# Substitutions in a minibinder against a glyoxalase-like domain-containing protein

Target, a glyoxalase-like domain-containing protein: MALPMISLEAVNVEASDPAALAQFWATVTGGRAVIHGDTAFLPEARPGGFAMFFQPRSGPRPERTSMHLDLTVPWGSRTAEVDRLVLLGATWRWDVLDEYPHVQWSTLSDPEGNLFCVAEHPPTVGS

Starting minibinder: SRPQRRAANGVSLAYTRAMRRSERTGTFDREATFRELEAAGKAYGPKADPDSVRQFIRDLLALVQ

Predicted starting complex, target first:
């Protein structure tokens, strides 16, 4: 069965301060952001990753969004990574723990209030 | 400005494609990559200031090695 042709190239984010938000996300991904005028670009940090664009928001931030990033860390690493992200400017929102057998996660917001999740997946037994 | 943002988007997408290609092939031609990115910037944002676009390209290519 053939795989679809489409792939994720970049996530585009509107921001009140594109350079500052790009720096936060550069620290999350391990990449380096490059500024161009009032925009910023964060190249993917590693093969199989994704890039981000940051551009100025011309109006008020929407009260709600319908999409957010789901990021993953190795099993057992979620709490330490969340602590690191909070020190870097994220805000912890809530945890979903012990509710699903294959995943647990924390939901955070970045410095501009955009929600994202940091998930961890227990290893499968006996493969 | 809108023309500068369009050019930056074009350059950034071309940079992503070029780096993915370099990872697959194990090769990197800096001069050819610069020309590729400049062409993308022009295609996406033809009214953008070309000196500003070229500086952005230089800043991106500085991340390589």
């Amino acid at each position: 069965m053939a795989l679809p042709m489409i792939s994720l190239e970049a996530v585009n984010v509107e921001a009140s301060d594109p350079a500052a938000l790009a720096q936060f996300w550069a620290t999350v991904t391990g990449g380096r952001a490059v500024i161009h005028g009032d925009t910023a670009f964060l190249p993917e940090a590693r093969p199989g990753g994704f890039a981000m664009f940051f551009q100025p928001r011309s109006g008020p931030r929407p009260e709600r969004t319908s999409m957010h990033l789901d990021l993953t860390v190795p099993w057992g690493s979620r709490t330490a990574e969340v602590d690191r992200l909070v020190l870097l400017g994220a805000t912890w929102r809530w945890d979903v723990l012990d509710e699903y057998p294959h995943v647990q996660w924390s939901t955070l917001s970045d410095p501009e209030g955009n929600l994202f999740c940091v998930a961890e997946h227990p290893p499968t037994v006996g493969s | 400005s809108r023309p500068q943002r369009r050019a930056a988007n074009g350059v950034s997408l071309a940079y992503t494609r070029a780096m993915r290609r370099s990872e697959r092939t194990g090769t990197f031609d800096r001069e050819a990559t610069f020309r590729e990115l400049e062409a993308a910037g022009k295609a996406y944002g033809p009214k953008a200031d070309p000196d500003s676009v070229r500086q952005f390209i230089r800043d991106l290519l500085a991340l390589v090695q």

All structures and changes in binding described here were predicted by computation, and none was measured.

## Mutant 1: arginine 20 to lysine

Binder Arg20, in helix 1, hydrogen-bonded to the backbone of target Leu8 and formed a salt bridge with target Glu44. Changing it to lysine was predicted to be harmful, so the starting sequence remained the working design. The mutant could not be placed reliably on the target, leaving no contacts to explain the result.

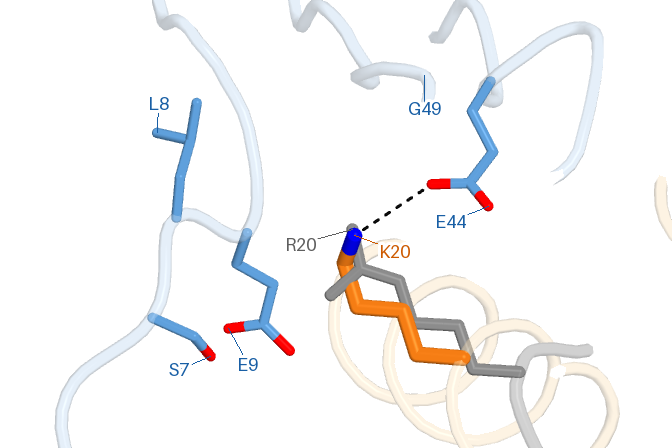
Arginine 20 to lysine near target Leu8, Glu9 and Glu44, with the old side chain gray, the new one orange and target residues blue. In every panel, a dashed line is a polar contact in that particular model; the text follows the consensus of the predictions, so the two can differ.

## Mutant 2: leucine 13 to arginine

Binder Leu13, also in helix 1, lay against target Glu9 and Phe53. With arginine there, predicted binding was much stronger, and this became the working design. Arg13 gave up Phe53 but formed a salt bridge with Glu9, whose charge probably suited it better than a hydrophobic leucine. Binder Thr16 also gained a hydrogen bond to the Glu9 backbone, while binder Arg17 and Tyr15 reached target Glu9 and Phe41, respectively.

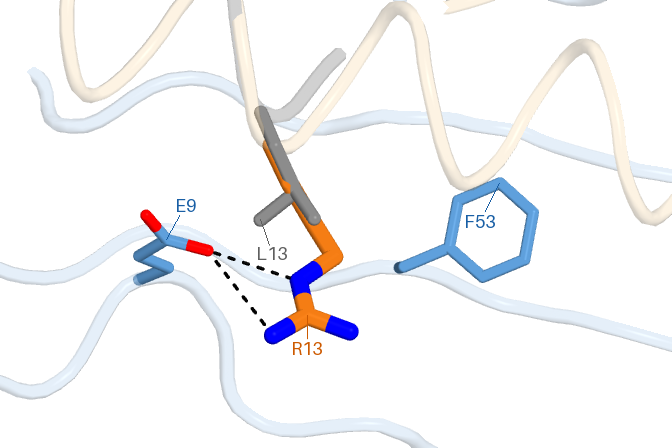
Leucine 13 to arginine, with target Glu9 and Phe53.

## Mutant 3: arginine 20 to tyrosine

Binder Arg20, which still linked target Leu8 and Glu44, was replaced by tyrosine. The substitution was predicted to be damaging and was dropped. Tyr20 kept the hydrogen bond to the Leu8 backbone, but a neutral phenol could not replace the salt bridge. Binder Glu23 also came close to target Glu44, so repulsion between the acids may have added to the cost.

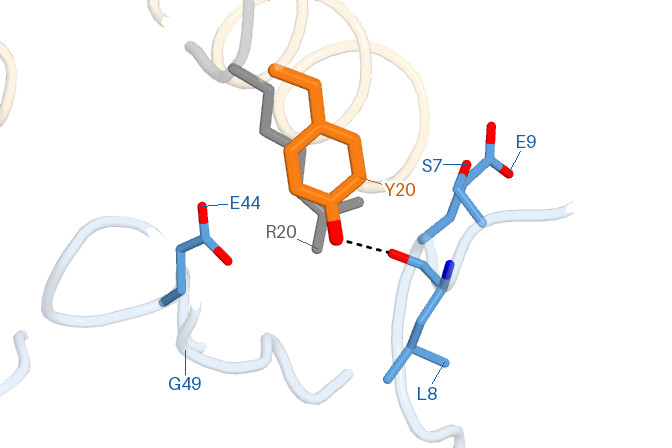
Arginine 20 to tyrosine, with target Leu8, Glu9 and Glu44.

## Mutant 4: serine 12 to lysine

Binder Ser12 rested on Phe41, in a strand of the target. Lysine in its place was predicted to be very harmful and was not kept. No trustworthy bound arrangement emerged, although a long, charged side chain plausibly fitted poorly where a small one had met an aromatic ring.

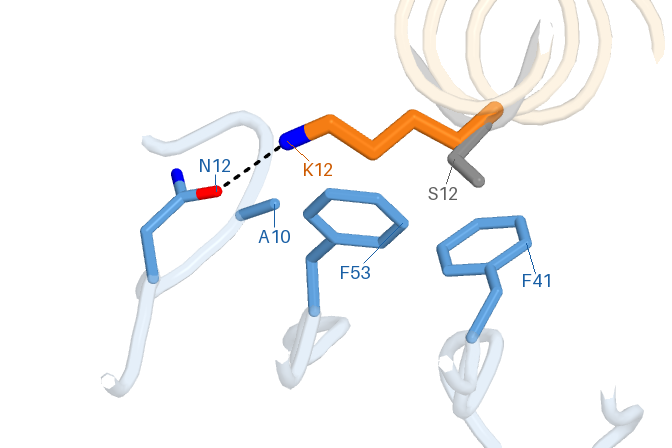
Serine 12 to lysine, with target Asn12, Phe41 and Phe53.

## Mutant 5: alanine 8 to asparagine and asparagine 9 to leucine

In helix 1, binder Ala8 touched target His36 and Phe53, and binder Asn9 touched Phe53. Changing them to asparagine and leucine, respectively, was predicted to be helpful, and both entered the working design. Asn8 hydrogen-bonded to target Thr39, and both new residues contacted Phe53. In helix 3, binder Ser52 gained hydrogen bonds to target His36, and binder Gln55 settled against it. The added bonds and a more hydrophobic partner for Phe53 could each have contributed.

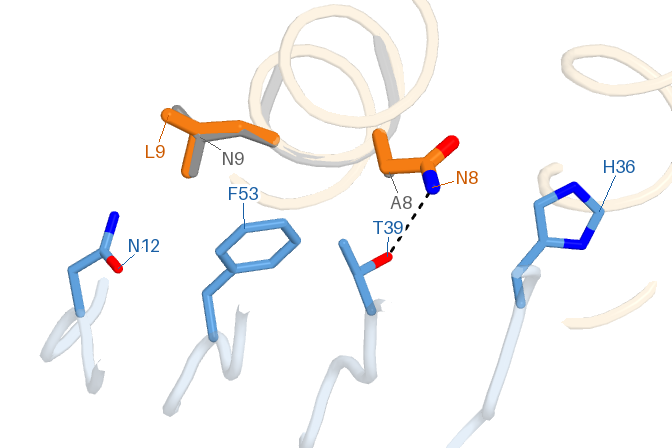
Alanine 8 to asparagine and asparagine 9 to leucine, with target His36, Thr39 and Phe53.

## Mutant 6: glutamine 4 to glutamate and glutamate 23 to arginine

Binder Gln4 only grazed target His36, while binder Glu23, farther along helix 1, lay against target Pro47. With glutamate at 4 and arginine at 23, predicted binding was stronger, and the pair was carried forward. Glu4 remained peripheral, brushing target His36 and Gly37. Arg23 kept the Pro47 contact and added a salt bridge with target Glu44. Replacing an acid near this acidic loop may have helped, but neither substitution was tested alone.

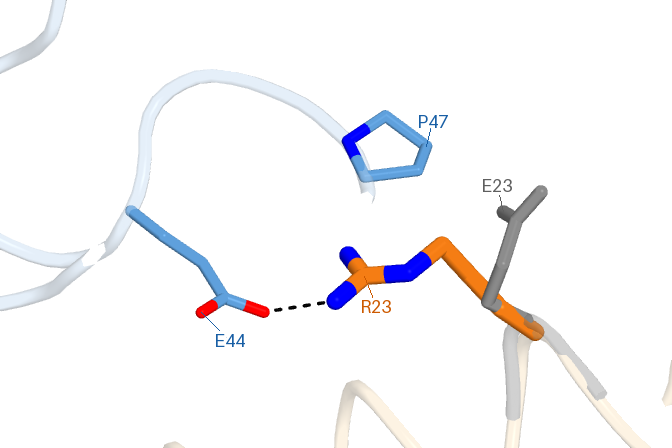
Glutamate 23 to arginine, with target Glu44 and Pro47.

## Mutant 7: threonine 16 to valine and glutamine 55 to threonine

Binder Thr16 lay against target Glu9 and hydrogen-bonded to its backbone, and binder Gln55 touched target His36. Substituting valine and threonine, respectively, was predicted to be harmful, and the working design stood. Val16 contacted target Glu9 and Phe41 but had no hydroxyl for the hydrogen bond, while Thr55 still met His36. The missing bond was a likely cause, though a cost at position 55 could not be excluded.

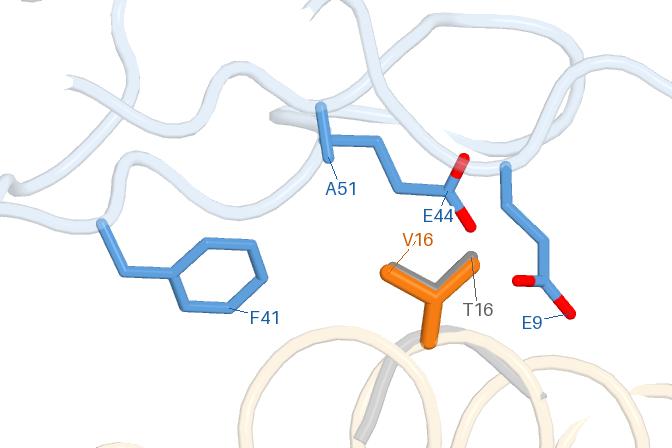
Threonine 16 to valine, with target Glu9, Phe41 and Glu44.

## Mutant 8: arginine 5 to glycine and leucine 9 to glutamate

Binder Arg5 formed a salt bridge with target Asp38 and lay along Thr39 and Pro56, while binder Leu9 rested on target Phe53. Glycine at 5 with glutamate at 9 was predicted to be tolerated but offered no clear gain and was not adopted. Gly5 made only glancing contacts. The binder's new Glu9 stayed on Phe53 and hydrogen-bonded to target Asn12, and binder Glu4 bonded to target His36. Either these bonds offset the losses or Arg5 had contributed little.

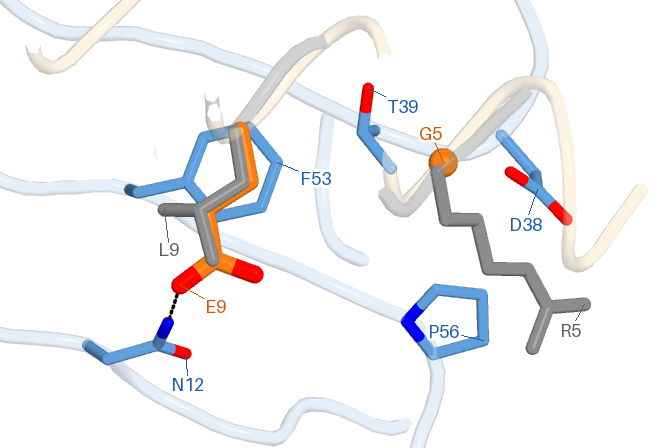
Arginine 5 to glycine and leucine 9 to glutamate, with target Asn12, Asp38, Thr39, Phe53 and Pro56.

## Mutant 9: tyrosine 15 to isoleucine

Binder Tyr15 spanned target Phe41 and Pro43. On its replacement by isoleucine, predicted binding became much weaker, and tyrosine was retained. Ile15 reached only Phe41, though binder Met19 now touched Pro43. Binder Thr16 lost its hydrogen bond to target Glu9, Arg17 lost its packing there, and binder Gln55 left target His36. The broad ring had probably helped seat the binder in a way that a shorter, branched side chain could not.

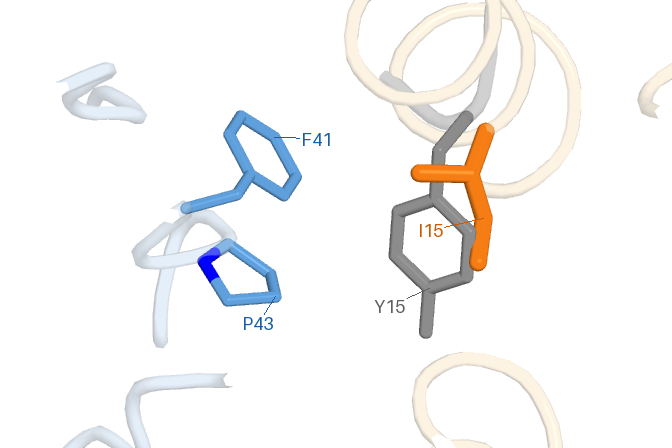
Tyrosine 15 to isoleucine, with target Phe41 and Pro43.

## Mutant 10: aspartate 59 to asparagine and leucine 60 to tyrosine

In helix 3, binder Asp59 lightly touched target Val34, and binder Leu60 sat against Val34 and Phe41. Their substitution by asparagine and tyrosine was predicted to be highly damaging, and neither was kept. Asn59 hydrogen-bonded to target His36, and Tyr60 retained both of leucine's partners. However, binder Thr16 and Arg17 lost interactions with target Glu9, and binder Arg23 left target Pro47. The bulkier tyrosine may have shifted helix 1, but its effect was not isolated.

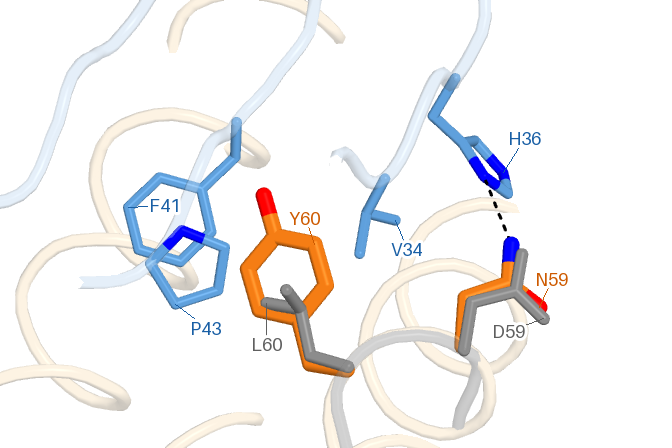
Leucine 60 to tyrosine and aspartate 59 to asparagine, with target Val34, His36 and Phe41.

## Mutant 11: arginine 20 to lysine

Lysine was tried again in the current working design, where binder Arg20 still engaged target Leu8 and Glu44. Predicted binding was weaker, and arginine stayed. Lys20 bonded to the Leu8 backbone but missed Glu44, while binder Thr16 and Arg17 lost interactions with target Glu9. Positive charge alone seemed insufficient, perhaps because arginine's longer, forked side chain could hold both partners at once.

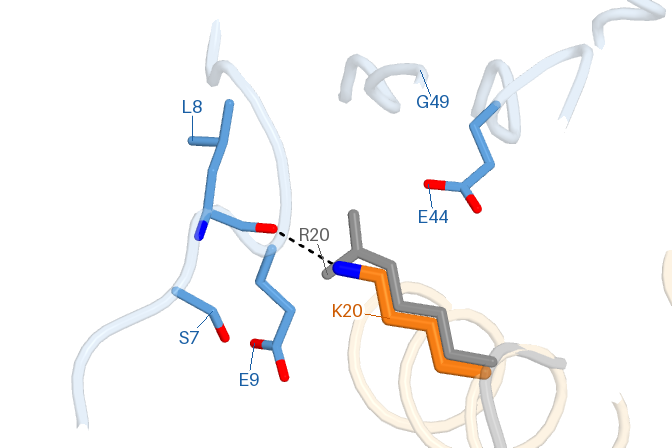
Arginine 20 to lysine, with target Leu8, Glu9 and Glu44.

## Mutant 12: arginine 5 to glutamate

Binder Arg5, paired with target Asp38 and touching Thr39 and Pro56, was changed to glutamate. The charge reversal was predicted to be harmless, with no clear benefit, and was not carried forward. Glu5 touched the same three residues despite bringing a negative charge close to Asp38. Together with mutant 8, this suggested that the salt bridge mattered little.

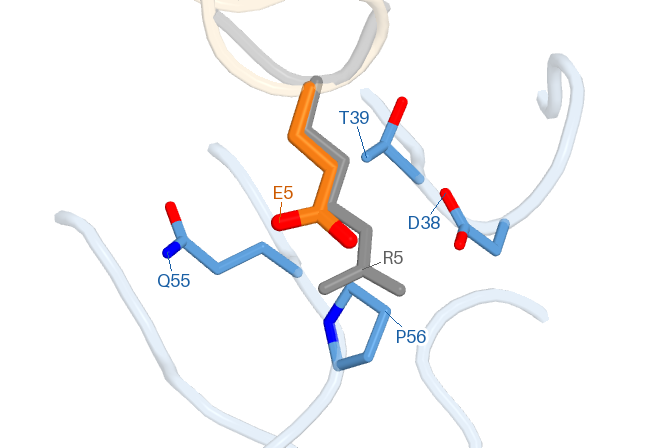
Arginine 5 to glutamate, with target Asp38, Thr39 and Pro56.

## Mutant 13: arginine 17 to histidine and arginine 20 to histidine

Binder Arg17 formed a salt bridge with target Glu9, and binder Arg20 held target Leu8 and Glu44. Histidine at both positions was predicted to be very harmful, and the mutant was set aside. His17 had no stable partner, His20 made only a hydrogen bond to Glu44, and binder Thr16 lost its bond to the Glu9 backbone. Shorter and mostly uncharged, histidine probably served these acidic loops poorly, although the two substitutions' shares were unknown.

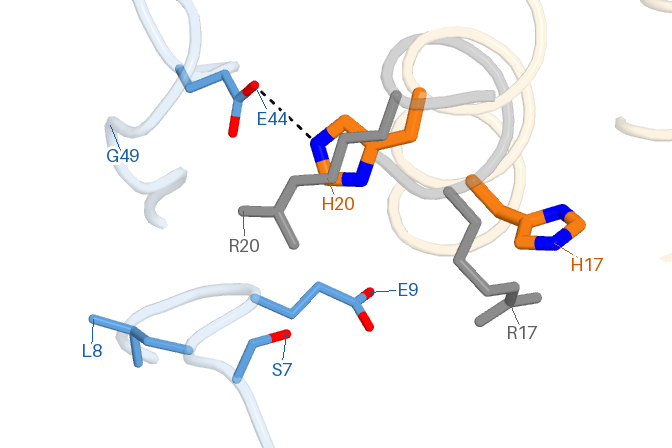
Arginine 20 to histidine and arginine 17 to histidine, with target Leu8, Glu9 and Glu44.

## Mutant 14: serine 1 to glutamine and phenylalanine 56 to methionine

Binder Ser1, at the chain's start, skimmed target Asp38, while binder Phe56 in helix 3 covered target Val34 and His36. With glutamine and methionine at these positions, predicted binding was far weaker, and both were discarded. Gln1 made no lasting contact, and Met56 touched only His36. Since Ser1 had been marginal, the loss of aromatic packing on Val34 was the likelier cause.

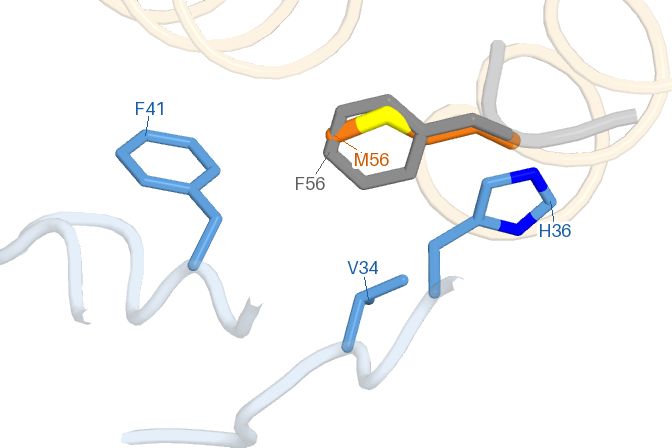
Phenylalanine 56 to methionine, with target Val34, His36 and Phe41.

## Mutant 15: arginine 5 to isoleucine and phenylalanine 56 to tryptophan

Binder Arg5 contacted target Asp38, Thr39 and Pro56, and binder Phe56 contacted target Val34 and His36. Introducing isoleucine and tryptophan, respectively, was predicted to be damaging, so the working design was unchanged. Ile5 lay against target Thr39, Phe53, Gln55 and Pro56. Trp56 kept phenylalanine's partners and added target Ile35, Ala40 and Phe41. These wider contacts did not explain the result. Given the earlier tolerance at position 5, the larger ring may have fitted less comfortably.

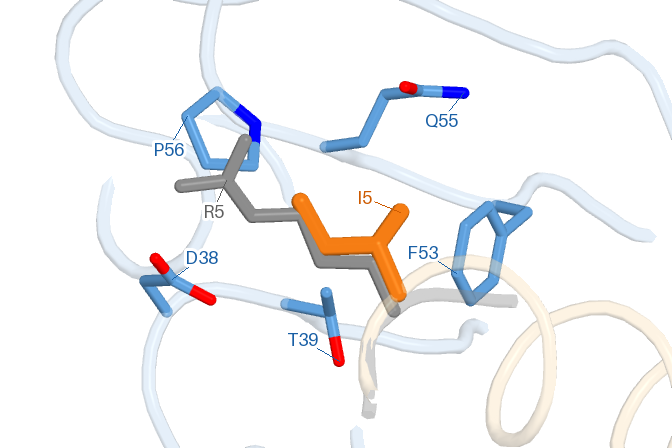
Arginine 5 to isoleucine, with target Asp38, Thr39, Phe53, Gln55 and Pro56.

## Mutant 16: asparagine 8 to serine and phenylalanine 56 to glutamine

Binder Asn8 hydrogen-bonded to target Thr39 and touched Phe53, while binder Phe56 lay over target Val34 and His36. Serine at 8 with glutamine at 56 was predicted to be severely harmful and was not retained. Ser8 preserved both of asparagine's interactions, but Gln56 lost Val34. Binder Ser52 also lost its backbone hydrogen bond to target His36, and binder Gln55 its contact there. As with methionine, removing the ring probably loosened helix 3, though Ser8 could have contributed.

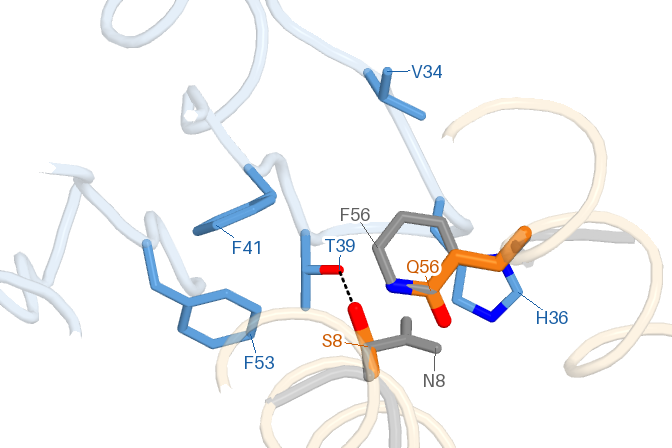
Asparagine 8 to serine and phenylalanine 56 to glutamine, with target Val34, His36, Thr39 and Phe53.

## Mutant 17: arginine 23 to glycine

Binder Arg23 formed a salt bridge with target Glu44 and touched Pro47. Glycine there left predicted binding about the same, and the working design kept arginine. Gly23 had no persistent target contact, so those interactions appeared dispensable. The gain in mutant 6 may instead have come from removing binder Glu23 or introducing binder Glu4.

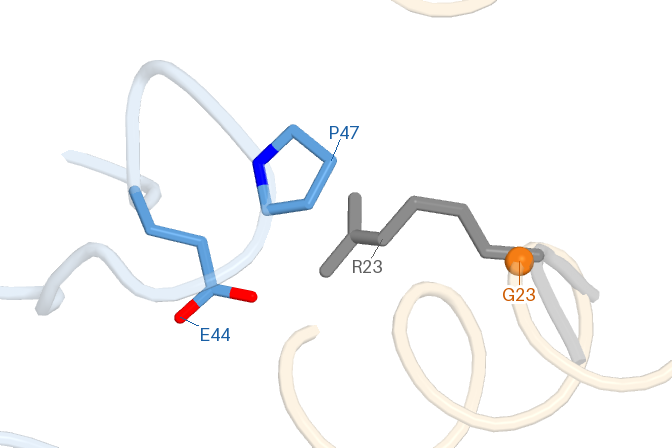
Arginine 23 to glycine, with target Glu44 and Pro47.

## Mutant 18: arginine 20 to tyrosine

Binder Arg20, bonded to target Leu8 and Glu44, was again changed to tyrosine, now in the updated working design. This was predicted to be highly damaging and was not adopted. Unlike in mutant 3, Tyr20 held no consistent contact with the target. Losing the backbone hydrogen bond as well as the salt bridge plausibly accounted for the larger penalty.

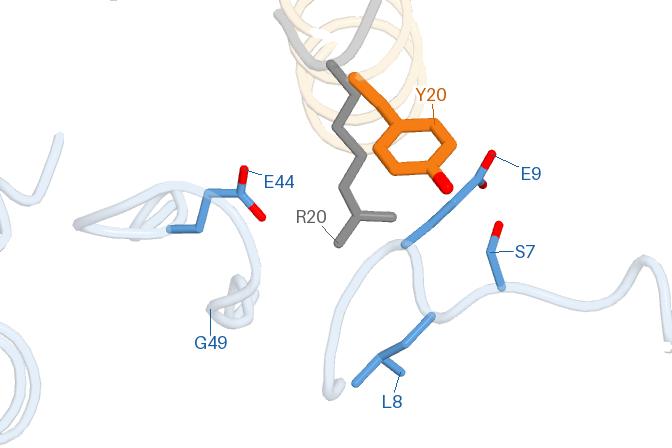
Arginine 20 to tyrosine, with target Leu8, Glu9 and Glu44.

## Final design and the target's preferences

The best design was mutant 6: SRPERRANLGVSRAYTRAMRRSRRTGTFDREATFRELEAAGKAYGPKADPDSVRQFIRDLLALVQ

It carried glutamine 4 to glutamate, alanine 8 to asparagine, asparagine 9 to leucine, leucine 13 to arginine and glutamate 23 to arginine. Its interface was modelled with confidence, and its predicted binding was much stronger than that of the starting design.

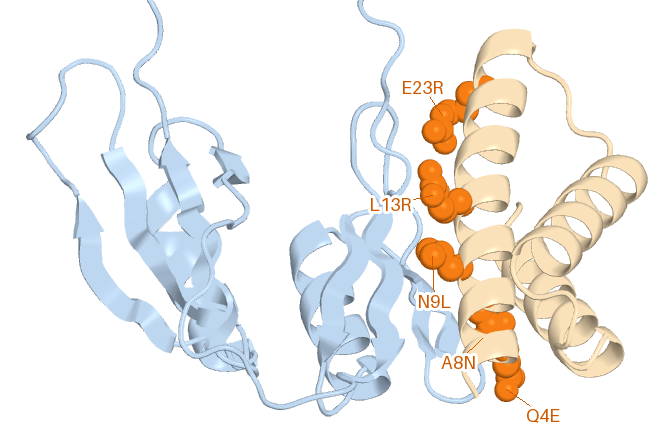
The final complex, with the target pale blue, the binder pale orange and side chains that differ from the start as orange spheres.

At the target's acidic loops, the predictions favored arginine at binder position 13, facing Glu9, and at 20, bridging Glu44 and the Leu8 backbone. Paired substitutions also supported, less directly, binder Thr16 and Arg17 beside target Glu9. Salt bridges from binder positions 5 and 23 appeared optional.

Over the target's strands, the predictions favored binder Tyr15 across Phe41 and Pro43 and, on evidence from double mutants, binder Phe56 and Leu60 against Val34. Binder Asn8 and Leu9 were favored as a pair near target Thr39 and Phe53, while binder Ser12, against target Phe41, probably needed to stay small.

The predictions argued against lysine at binder position 12, isoleucine at 15, and lysine or tyrosine at 20, even when some contacts survived. More tentatively, they disfavored histidine at 17 and 20, losing the hydroxyl at 16, removing or enlarging the ring at 56, and adding bulk at 60.